# A nanobody against Telomeric repeat-binding factor 2-interacting protein 1

Our target was Telomeric repeat-binding factor 2-interacting protein 1 from Anoplura.

Its sequence, possibly a single domain: MNSNQNIKSKREEEKEISKGYTLEEDVAIVNYITDKKRYLHASGIQVWKNAEKIKICPGRSYLSMKERYRKTILKNIKSYKIDKNLICKILEFQRATQAGKRIIRLKELQS

The starting nanobody, numbered sequentially along the chain: EVQLVESGGGVVQPGGSLRLSCVASRITFSIHQMAWYRQTPGNQRDWLATIGSFGLTYYADSVKGRFTVSRDNAKNTVYLQMNSLRPEDTALYYCRDVIRNYWGQGTLVTVSS

Here is the predicted structure of the unmutated complex.
């Protein structure tokens, strides 16, 4: 898909990627969220404010790490070297959270 | 449970060098993100450096260019190479498993003329 893009576009993408999250930063987020079952609280902000405070990714804001987790890490969660049962628990919790949000919206519309 | 043991502290003259080690034990898995801190009496522990599982490093401005953190995953060990030491670097130095929040006992570094 990206093999035929022009040189300027490729250089701009490479600069953006080099300033984006590294694999180490992603692994740090994964290890942080899996430790102490923090994934149960990942939809809130307090767990991410703690991640910023303890500098799991020095220089990254708590909102940036939360968005990285939600938009990228969860979609690729199986690519990380973590316990298969834990991956299943994370994905089950994520699906339950999404289902709960849909139920709340339906109830609000019907009231 | 993780046990962290720092070593390599001692007395050194200004401008000298010292290498600290932190050995992690009782780990069933590879060590995670590790950090070095230091503490002077009456003060909070100050962050100095962090090293990730794959070796990416971060430094506080106060030590950048003088201190280098490295790791040997086969030995579950992290190192802090301290060069161009100054009297204000005198402190108790701690390593930390950042995510699990385990601390070592600390190793004392004294820089005196």
């Amino acid at each position: 898909m990206n093999s035929n893009q022009n040189i300027k576009s490729k250089r701009e993408e490479e600069k953006e990627i080099s300033k984006g999250y590294t694999l180490e930063e992603d692994v740090a987020i994964v290890n942080y969220i899996t430790d102490k079952k923090r994934y149960l609280h990942a939809s809130g902000i307090q767990v991410w404010k703690n991640a910023e405070k303890i500098k799991i990714c020095p220089g990254r804001s708590y909102l940036s790490m939360k968005e990285r987790y939600r938009k990228t890490i969860l979609k690729n969660i199986k690519s990380y070297k973590i316990d298969k049962n834990l991956i299943c628990k994370i994905l089950e919790f994520q699906r339950a959270t999404q289902a709960g949000k849909r139920i709340i919206r339906l109830k609000e519309l019907q009231s | 449970e993780v046990q962290l043991v720092e070593s390599g502290g001692g007395v050194v003259q200004p401008g000298g060098s010292l290498r600290l080690s932190c050995v992690a034990s009782r780990i069933t898995f590879s060590i995670h993100q590790m950090a070095w801190y230091r503490q002077t009496p009456g003060n909070q522990r100050d962050w100095l450096a962090t090293i990730g599982s794959f070796g990416l490093t971060y430094y506080a401005d106060s030590v950048k260019g003088r201190f280098t953190v490295s790791r040997d995953n086969a030995k579950n060990t992290v190192y802090l190479q301290m060069n161009s030491l100054r009297p204000e670097d005198t402190a108790l130095y701690y390593c930390r498993d950042v995510i699990r929040n385990y601390w070592g006992q600390g190793t004392l570094v004294t820089v005196s003329s």

Every structure and every effect on binding here came from a computer prediction, and none was measured.

## The CDR3 and CDR2 loops

Round 1 made two substitutions in the binder's CDR3: asparagine in place of Val98 and valine in place of Ile99. Val98 had rested on the target's Ile54, and Ile99 against its Ala28, Asn31, Tyr32 and Asp35. Predicted affinity fell sharply, and the starting design remained the parent. The variant had no reliable pose. Both changes removed hydrophobic surface, but we could not tell which one mattered.

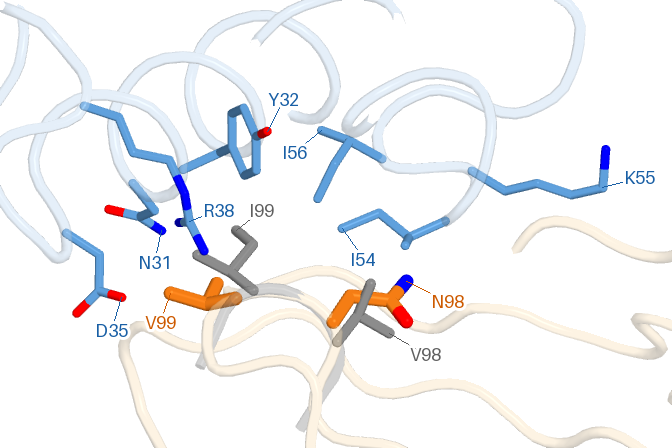
Asparagine in place of Val98 and valine in place of Ile99, with old side chains gray, new ones orange and target residues, including Tyr32 and Ile54, blue. Dashes in these pictures mark polar contacts in a single prediction; a bond that most other predictions lack is treated as absent in the text.

Round 2 moved to CDR2, with alanine in place of Leu56. The leucine had touched the target's Thr22 and Glu24, and its backbone had hydrogen-bonded to that glutamate. The modelled interaction got stronger, and this design became the parent. Ala56 gave up Thr22 but kept both kinds of contact with Glu24. Elsewhere, binder Trp47 reached target Pro58, binder Arg96 met target Ile54, and binder Arg100 gained a backbone hydrogen bond to target Lys36. The smaller side chain may have let the whole nanobody settle closer.

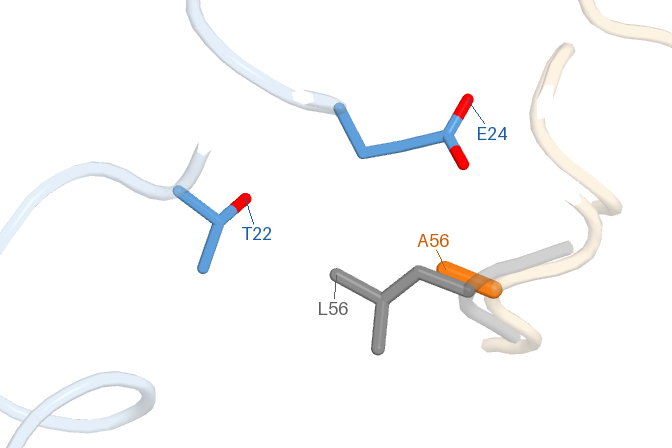
Alanine in place of Leu56, beside target Thr22 and Glu24.

In round 3 came glycine in place of Ala56, which lay against target Glu24, and asparagine in place of Arg100, whose backbone bonded to target Lys36. The pair was predicted to diminish binding and was dropped. The nanobody took a different pose, with Gly56 grazing target Lys81 and Asn100 finding no lasting partner. A more flexible CDR2 or the lost positive charge could have been responsible.

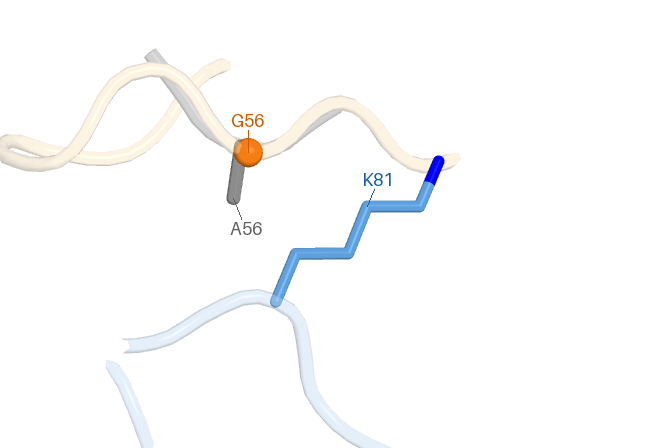
Glycine in place of Ala56, near target Lys81, with the parent overlaid on the variant's pose.

Round 4 put arginine in place of Ser53, another residue whose backbone bonded to target Glu24. The substitution was predicted to be tolerated, with little change either way, so the parent stayed. Arg53 kept that bond and added no salt bridge. Presumably the side chain mattered little because the main chain made the contact.

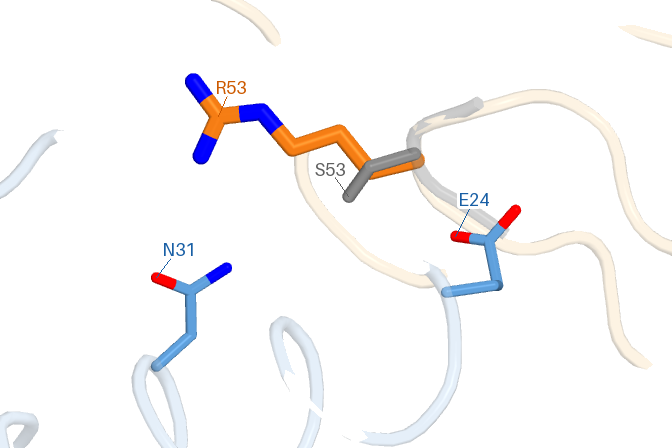
Arginine in place of Ser53, with target Glu24 and Asn31.

Round 5 combined glutamine in place of Gly52 with phenylalanine in place of Val98. The glycine had only brushed target Glu24, while the valine sat against target Ile54 and Ile56. This was predicted to be severely damaging, and neither substitution was kept. No dependable complex emerged. Both residues had grown considerably, so crowding at either site was plausible.

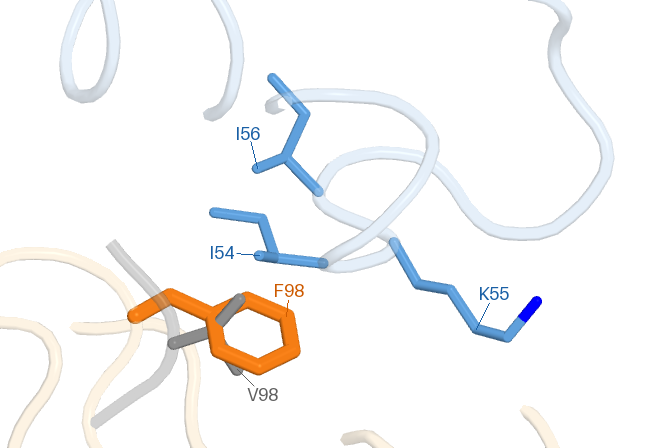
Phenylalanine in place of Val98, overlaid on the parent's pose beside target Ile54, Lys55 and Ile56.

Round 6 tried valine in place of Arg100, the residue with the backbone bond to target Lys36. Predicted affinity fell steeply, so arginine stayed. The variant could not be placed with confidence, and a backbone contact alone did not explain that. Perhaps the branched valine distorted the loop, or the arginine's charge had suited the nearby target Asp35.

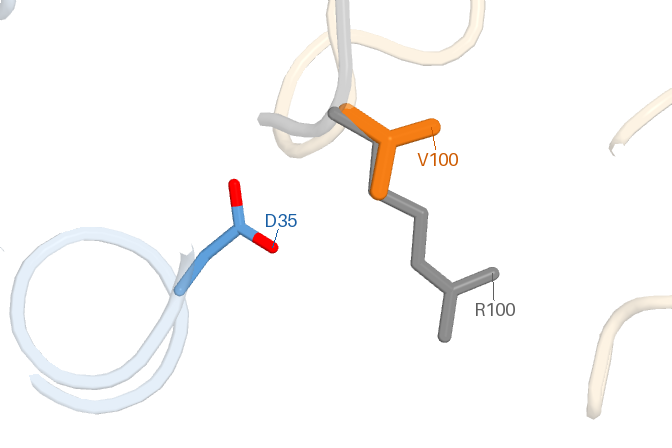
Valine in place of Arg100, near target Asp35.

For round 7, we had histidine in place of Tyr58 and glutamate in place of Arg100. The binder's tyrosine had lain against the target's Pro58, and the arginine's backbone had bonded to target Lys36. The modelled interaction got much weaker, and the parent was retained. There was no trustworthy pose to inspect. Aromatic rings pair well with proline, so a smaller, more polar ring might have hurt, as might the charge reversal in CDR3.

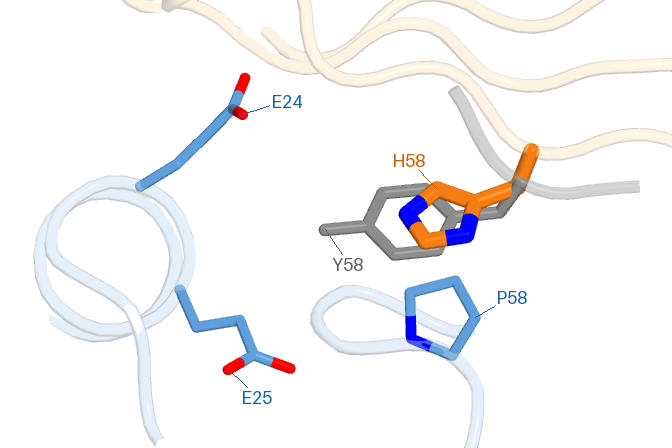
Histidine in place of Tyr58, with target Glu24, Glu25 and Pro58.

## Around the target's Glu24

Round 8 introduced lysine in place of Ala56, which both touched target Glu24 and bonded to it through the backbone. Predicted affinity fell, and alanine stayed. Lys56 preserved the hydrogen bond but lost the packing, and it formed no salt bridge despite its charge. Together with the leucine result, this suggested that a long side chain fitted poorly here.

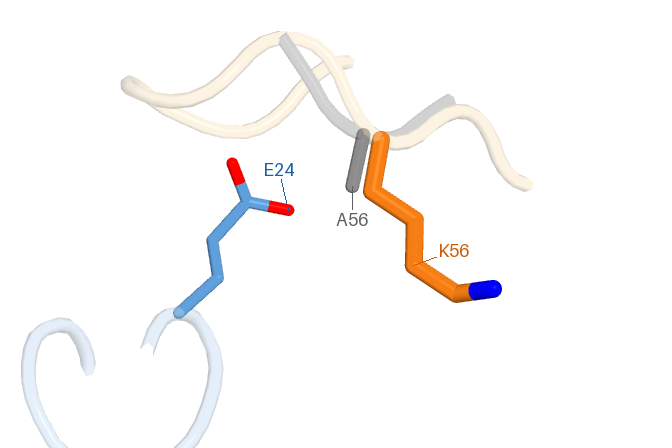
Lysine in place of Ala56, beside target Glu24.

Round 9 put alanine in place of Gly52, which had made only glancing contact with target Glu24. The added methyl group was predicted to diminish binding and was not carried forward. Ala52 did press against Glu24, so more contact was no guarantee of improvement. The loop may have needed glycine's small size or its backbone freedom.

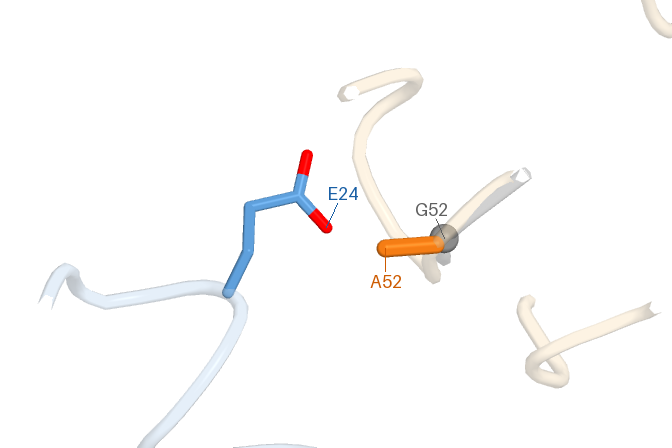
Alanine in place of Gly52, beside target Glu24.

Round 10 brought tyrosine in place of Gly52 and proline in place of Gly55. The first glycine had skimmed target Glu24, and the second had bonded to it through the backbone. The modelled interaction got weaker, so both glycines remained. Tyr52 lay against target Glu24 and Ala28 and hydrogen-bonded to the backbone of target Ile56, while binder Gln33 gained a bond to the backbone of target Lys55. However, Pro55 made no stable contact, and binder Ser53 lost its bond to Glu24. Proline has no amide hydrogen to donate, and the new contacts apparently failed to make up for a looser hold on the glutamate.

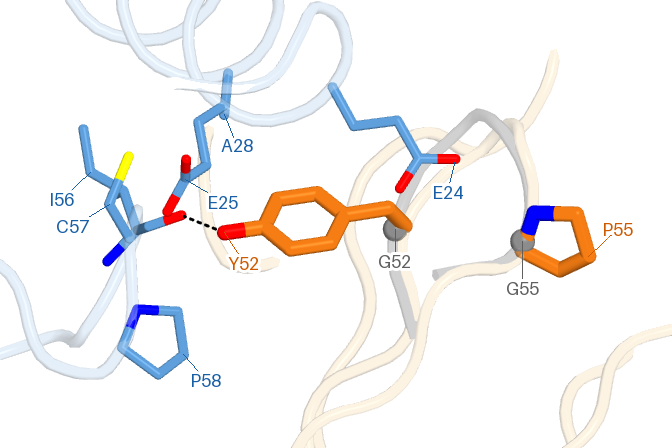
Tyrosine in place of Gly52 and proline in place of Gly55, with target residues including Glu24, Ala28 and Ile56.

## The target's Ile54 loop and Asn31 helix

Round 11 tested methionine in place of Val98, the neighbor of target Ile54 and Ile56. It was predicted to be highly damaging, and the parent stood. No convincing pose was found. Since methionine is also hydrophobic, its extra length was the likelier problem.

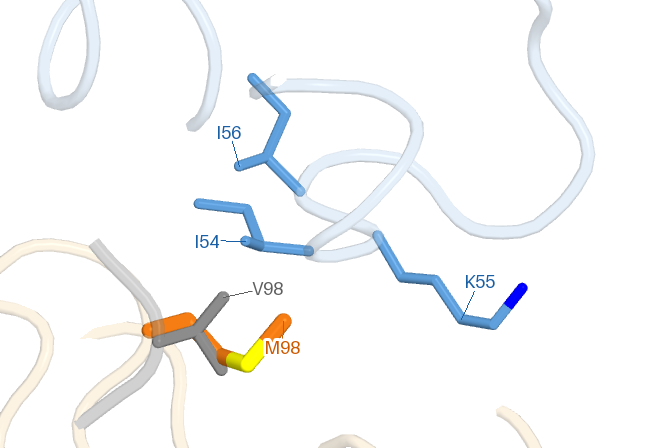
Methionine in place of Val98, overlaid on the parent's pose near target Ile54, Lys55 and Ile56.

In round 12, the binder received lysine in place of Gly55 and leucine in place of Tyr58. Those residues had supplied, respectively, a backbone bond to target Glu24 and a ring against target Pro58. Predicted affinity fell a long way, and the pair was set aside. The variant's position was uncertain. Losing either the flexible glycine or the flat aromatic face could have unsettled it.

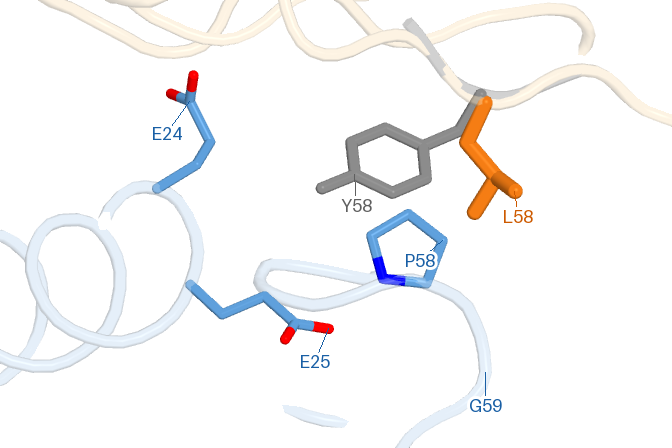
Leucine in place of Tyr58, overlaid on the parent's pose near target Glu24, Glu25, Pro58 and Gly59.

Round 13 put tryptophan in place of both Thr50 and Ile99. The threonine had scarcely reached target Pro58. The isoleucine had nestled among target Ala28, Asn31, Tyr32 and Asp35, with a backbone bond to target Arg38. The modelled interaction got far weaker, leaving the parent unchanged. Without a reliable structure, we could only suspect that at least one site lacked room for so large a ring.

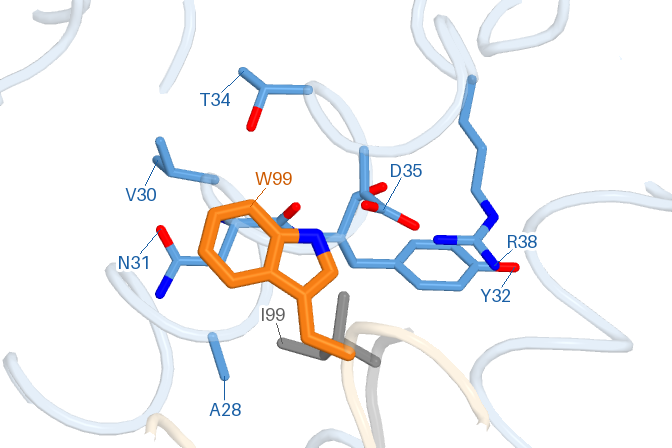
Tryptophan in place of Ile99, overlaid on the parent's pose among target residues including Ala28, Asn31, Tyr32 and Asp35.

Round 14 paired leucine in place of Phe54 with asparagine in place of Val98. The phenylalanine had covered target Leu23, Glu24 and Val27, with a backbone bond to Glu24, and the valine had touched target Ile54 and Ile56. Predicted affinity rose, giving us a new parent. Leu54 let go of Val27 but kept the other contacts, while Asn98 traded packing for a hydrogen bond to the backbone of target Ile54. A compact polar side chain may have suited that loop's exposed main chain. The same asparagine had appeared in round 1, so the loss there probably involved Val99 or the different parent.

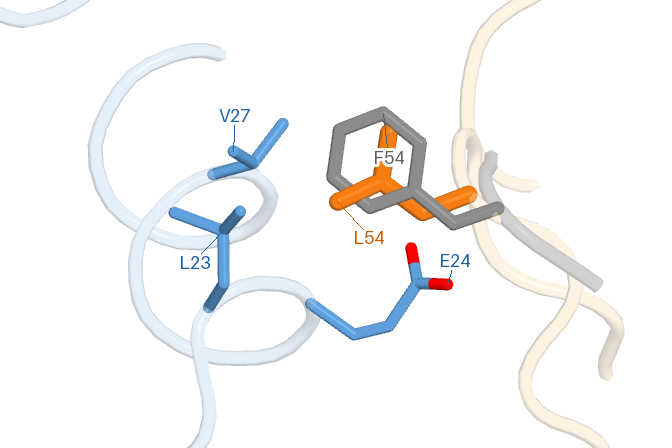
Leucine in place of Phe54, with target Leu23, Glu24 and Val27.

Round 15 had asparagine in place of Leu54 and phenylalanine in place of Ile99. The leucine had rested on target Leu23 and Glu24, and the isoleucine on target Asn31, Tyr32 and Asp35. Together, the substitutions were predicted to diminish binding greatly, and both were discarded. No well-defined pose remained. Lost hydrophobic contact in CDR2 and added bulk in CDR3 were both possible causes.

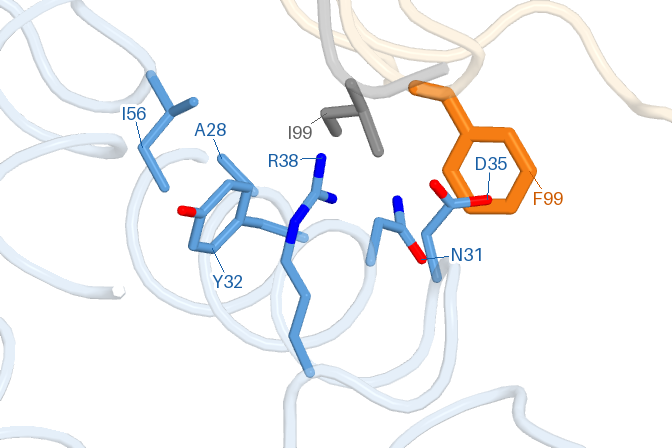
Phenylalanine in place of Ile99, overlaid on the parent's pose near target Asn31, Tyr32, Asp35 and Arg38.

Round 16 put lysine in place of His32, in CDR1, and threonine in place of Ser53. The histidine had been just within reach of target Asn31, and the serine's backbone had bonded to target Glu24. The combination was predicted to boost binding, and it became the parent. Lys32 now lay against Asn31, while Thr53 kept the backbone bond. Lysine's reach may have helped, or threonine may have steadied CDR2, but neither was tested alone.

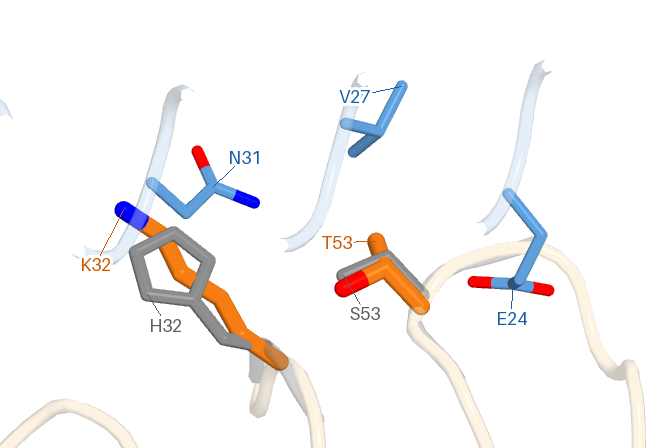
Lysine in place of His32 and threonine in place of Ser53, with target Glu24, Val27 and Asn31.

Round 17 restored phenylalanine in place of Leu54, which contacted target Leu23 and Glu24. Predicted affinity was essentially unchanged, and the parent kept its leucine. The ring regained target Val27 and preserved the other contacts, to no evident benefit. Either hydrophobic residue seemed to serve, which pointed to Asn98 as the likelier source of the gain in round 14.

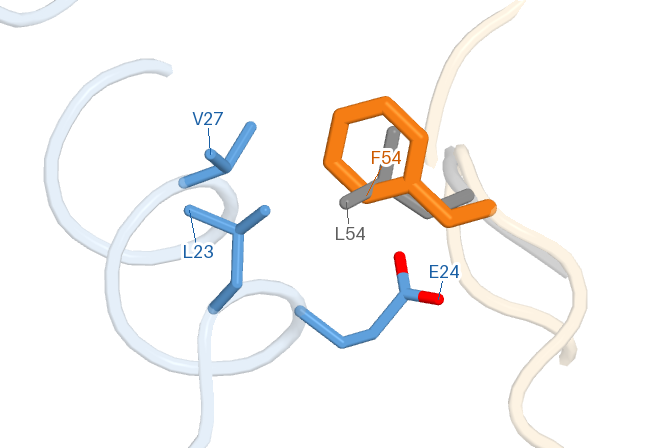
Phenylalanine in place of Leu54, beside target Leu23, Glu24 and Val27.

With round 18 came aspartate in place of Tyr58 and lysine in place of Asn101. The tyrosine had leaned on target Pro58, and the asparagine had lightly touched target Lys36. The modelled interaction got much weaker, so neither was adopted. The pose could not be established. Every variant lacking Tyr58 had fared badly, suggesting that its ring mattered, although each had carried a second substitution.

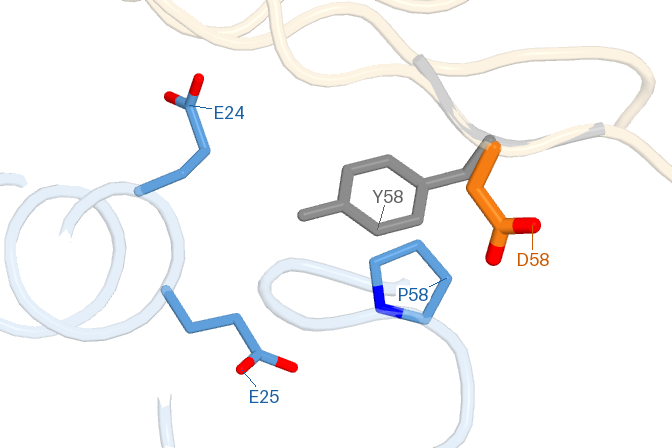
Aspartate in place of Tyr58, overlaid on the parent's pose near target Glu24, Glu25 and Pro58.

Round 19 tried phenylalanine in place of Ile99 on its own. The isoleucine had fitted against target Asn31, Tyr32 and Asp35, its backbone bonded to target Arg38. This substitution was predicted to be damaging, and isoleucine stayed. Phe99 retained all the same partners, so the contacts did not explain the loss. A flat ring may simply have matched the helix surface less well.

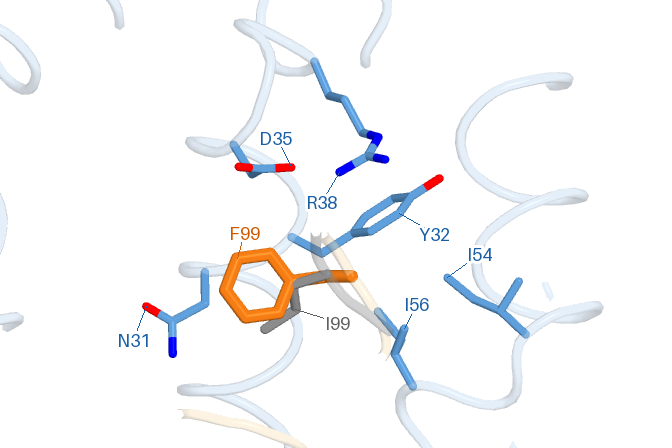
Phenylalanine in place of Ile99, with target residues including Asn31, Tyr32, Asp35 and Arg38.

## The whole interface

The best design overall came from round 16 and differed from the start by Lys32, Thr53, Leu54, Ala56 and Asn98. Its predicted affinity was far above the starting nanobody's, and its interface was modelled with confidence.

Its sequence was: EVQLVESGGGVVQPGGSLRLSCVASRITFSIKQMAWYRQTPGNQRDWLATIGTLGATYYADSVKGRFTVSRDNAKNTVYLQMNSLRPEDTALYYCRDNIRNYWGQGTLVTVSS

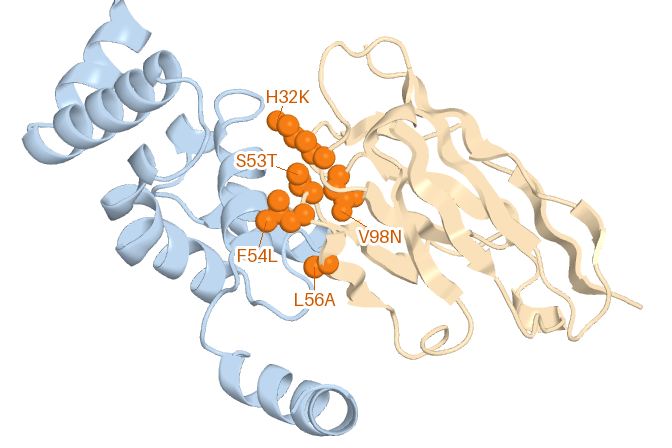
The final complex, with the target pale blue, the binder pale orange and side chains that differ from the start as orange spheres.

So what did this target want from a binder? The predictions favored a CDR2 that held target Glu24 through the backbone of binder residues 53 to 56. That went with glycine at 52 and 55, leucine or phenylalanine at 54 against target Leu23, and a small alanine at 56. Position 53 was more permissive.

Along the target's helix, they favored isoleucine at binder position 99, and Lys32 against target Asn31, tested only together with Thr53. Arginine at binder position 100, beside target Lys36, also appeared important. Against the target's loop from Ile54 to Pro58, the preferred binder offered a compact, hydrogen-bonding Asn98 and an aromatic Tyr58, supported by Gln33, Trp47 and Arg96, which were never varied.

The predictions argued against enlarging binder Gly52, placing long side chains at 56 or 98, putting aromatic rings at 99 and replacing Arg100. Changes to Gly55 and Tyr58 also looked risky, though that evidence came only from paired substitutions.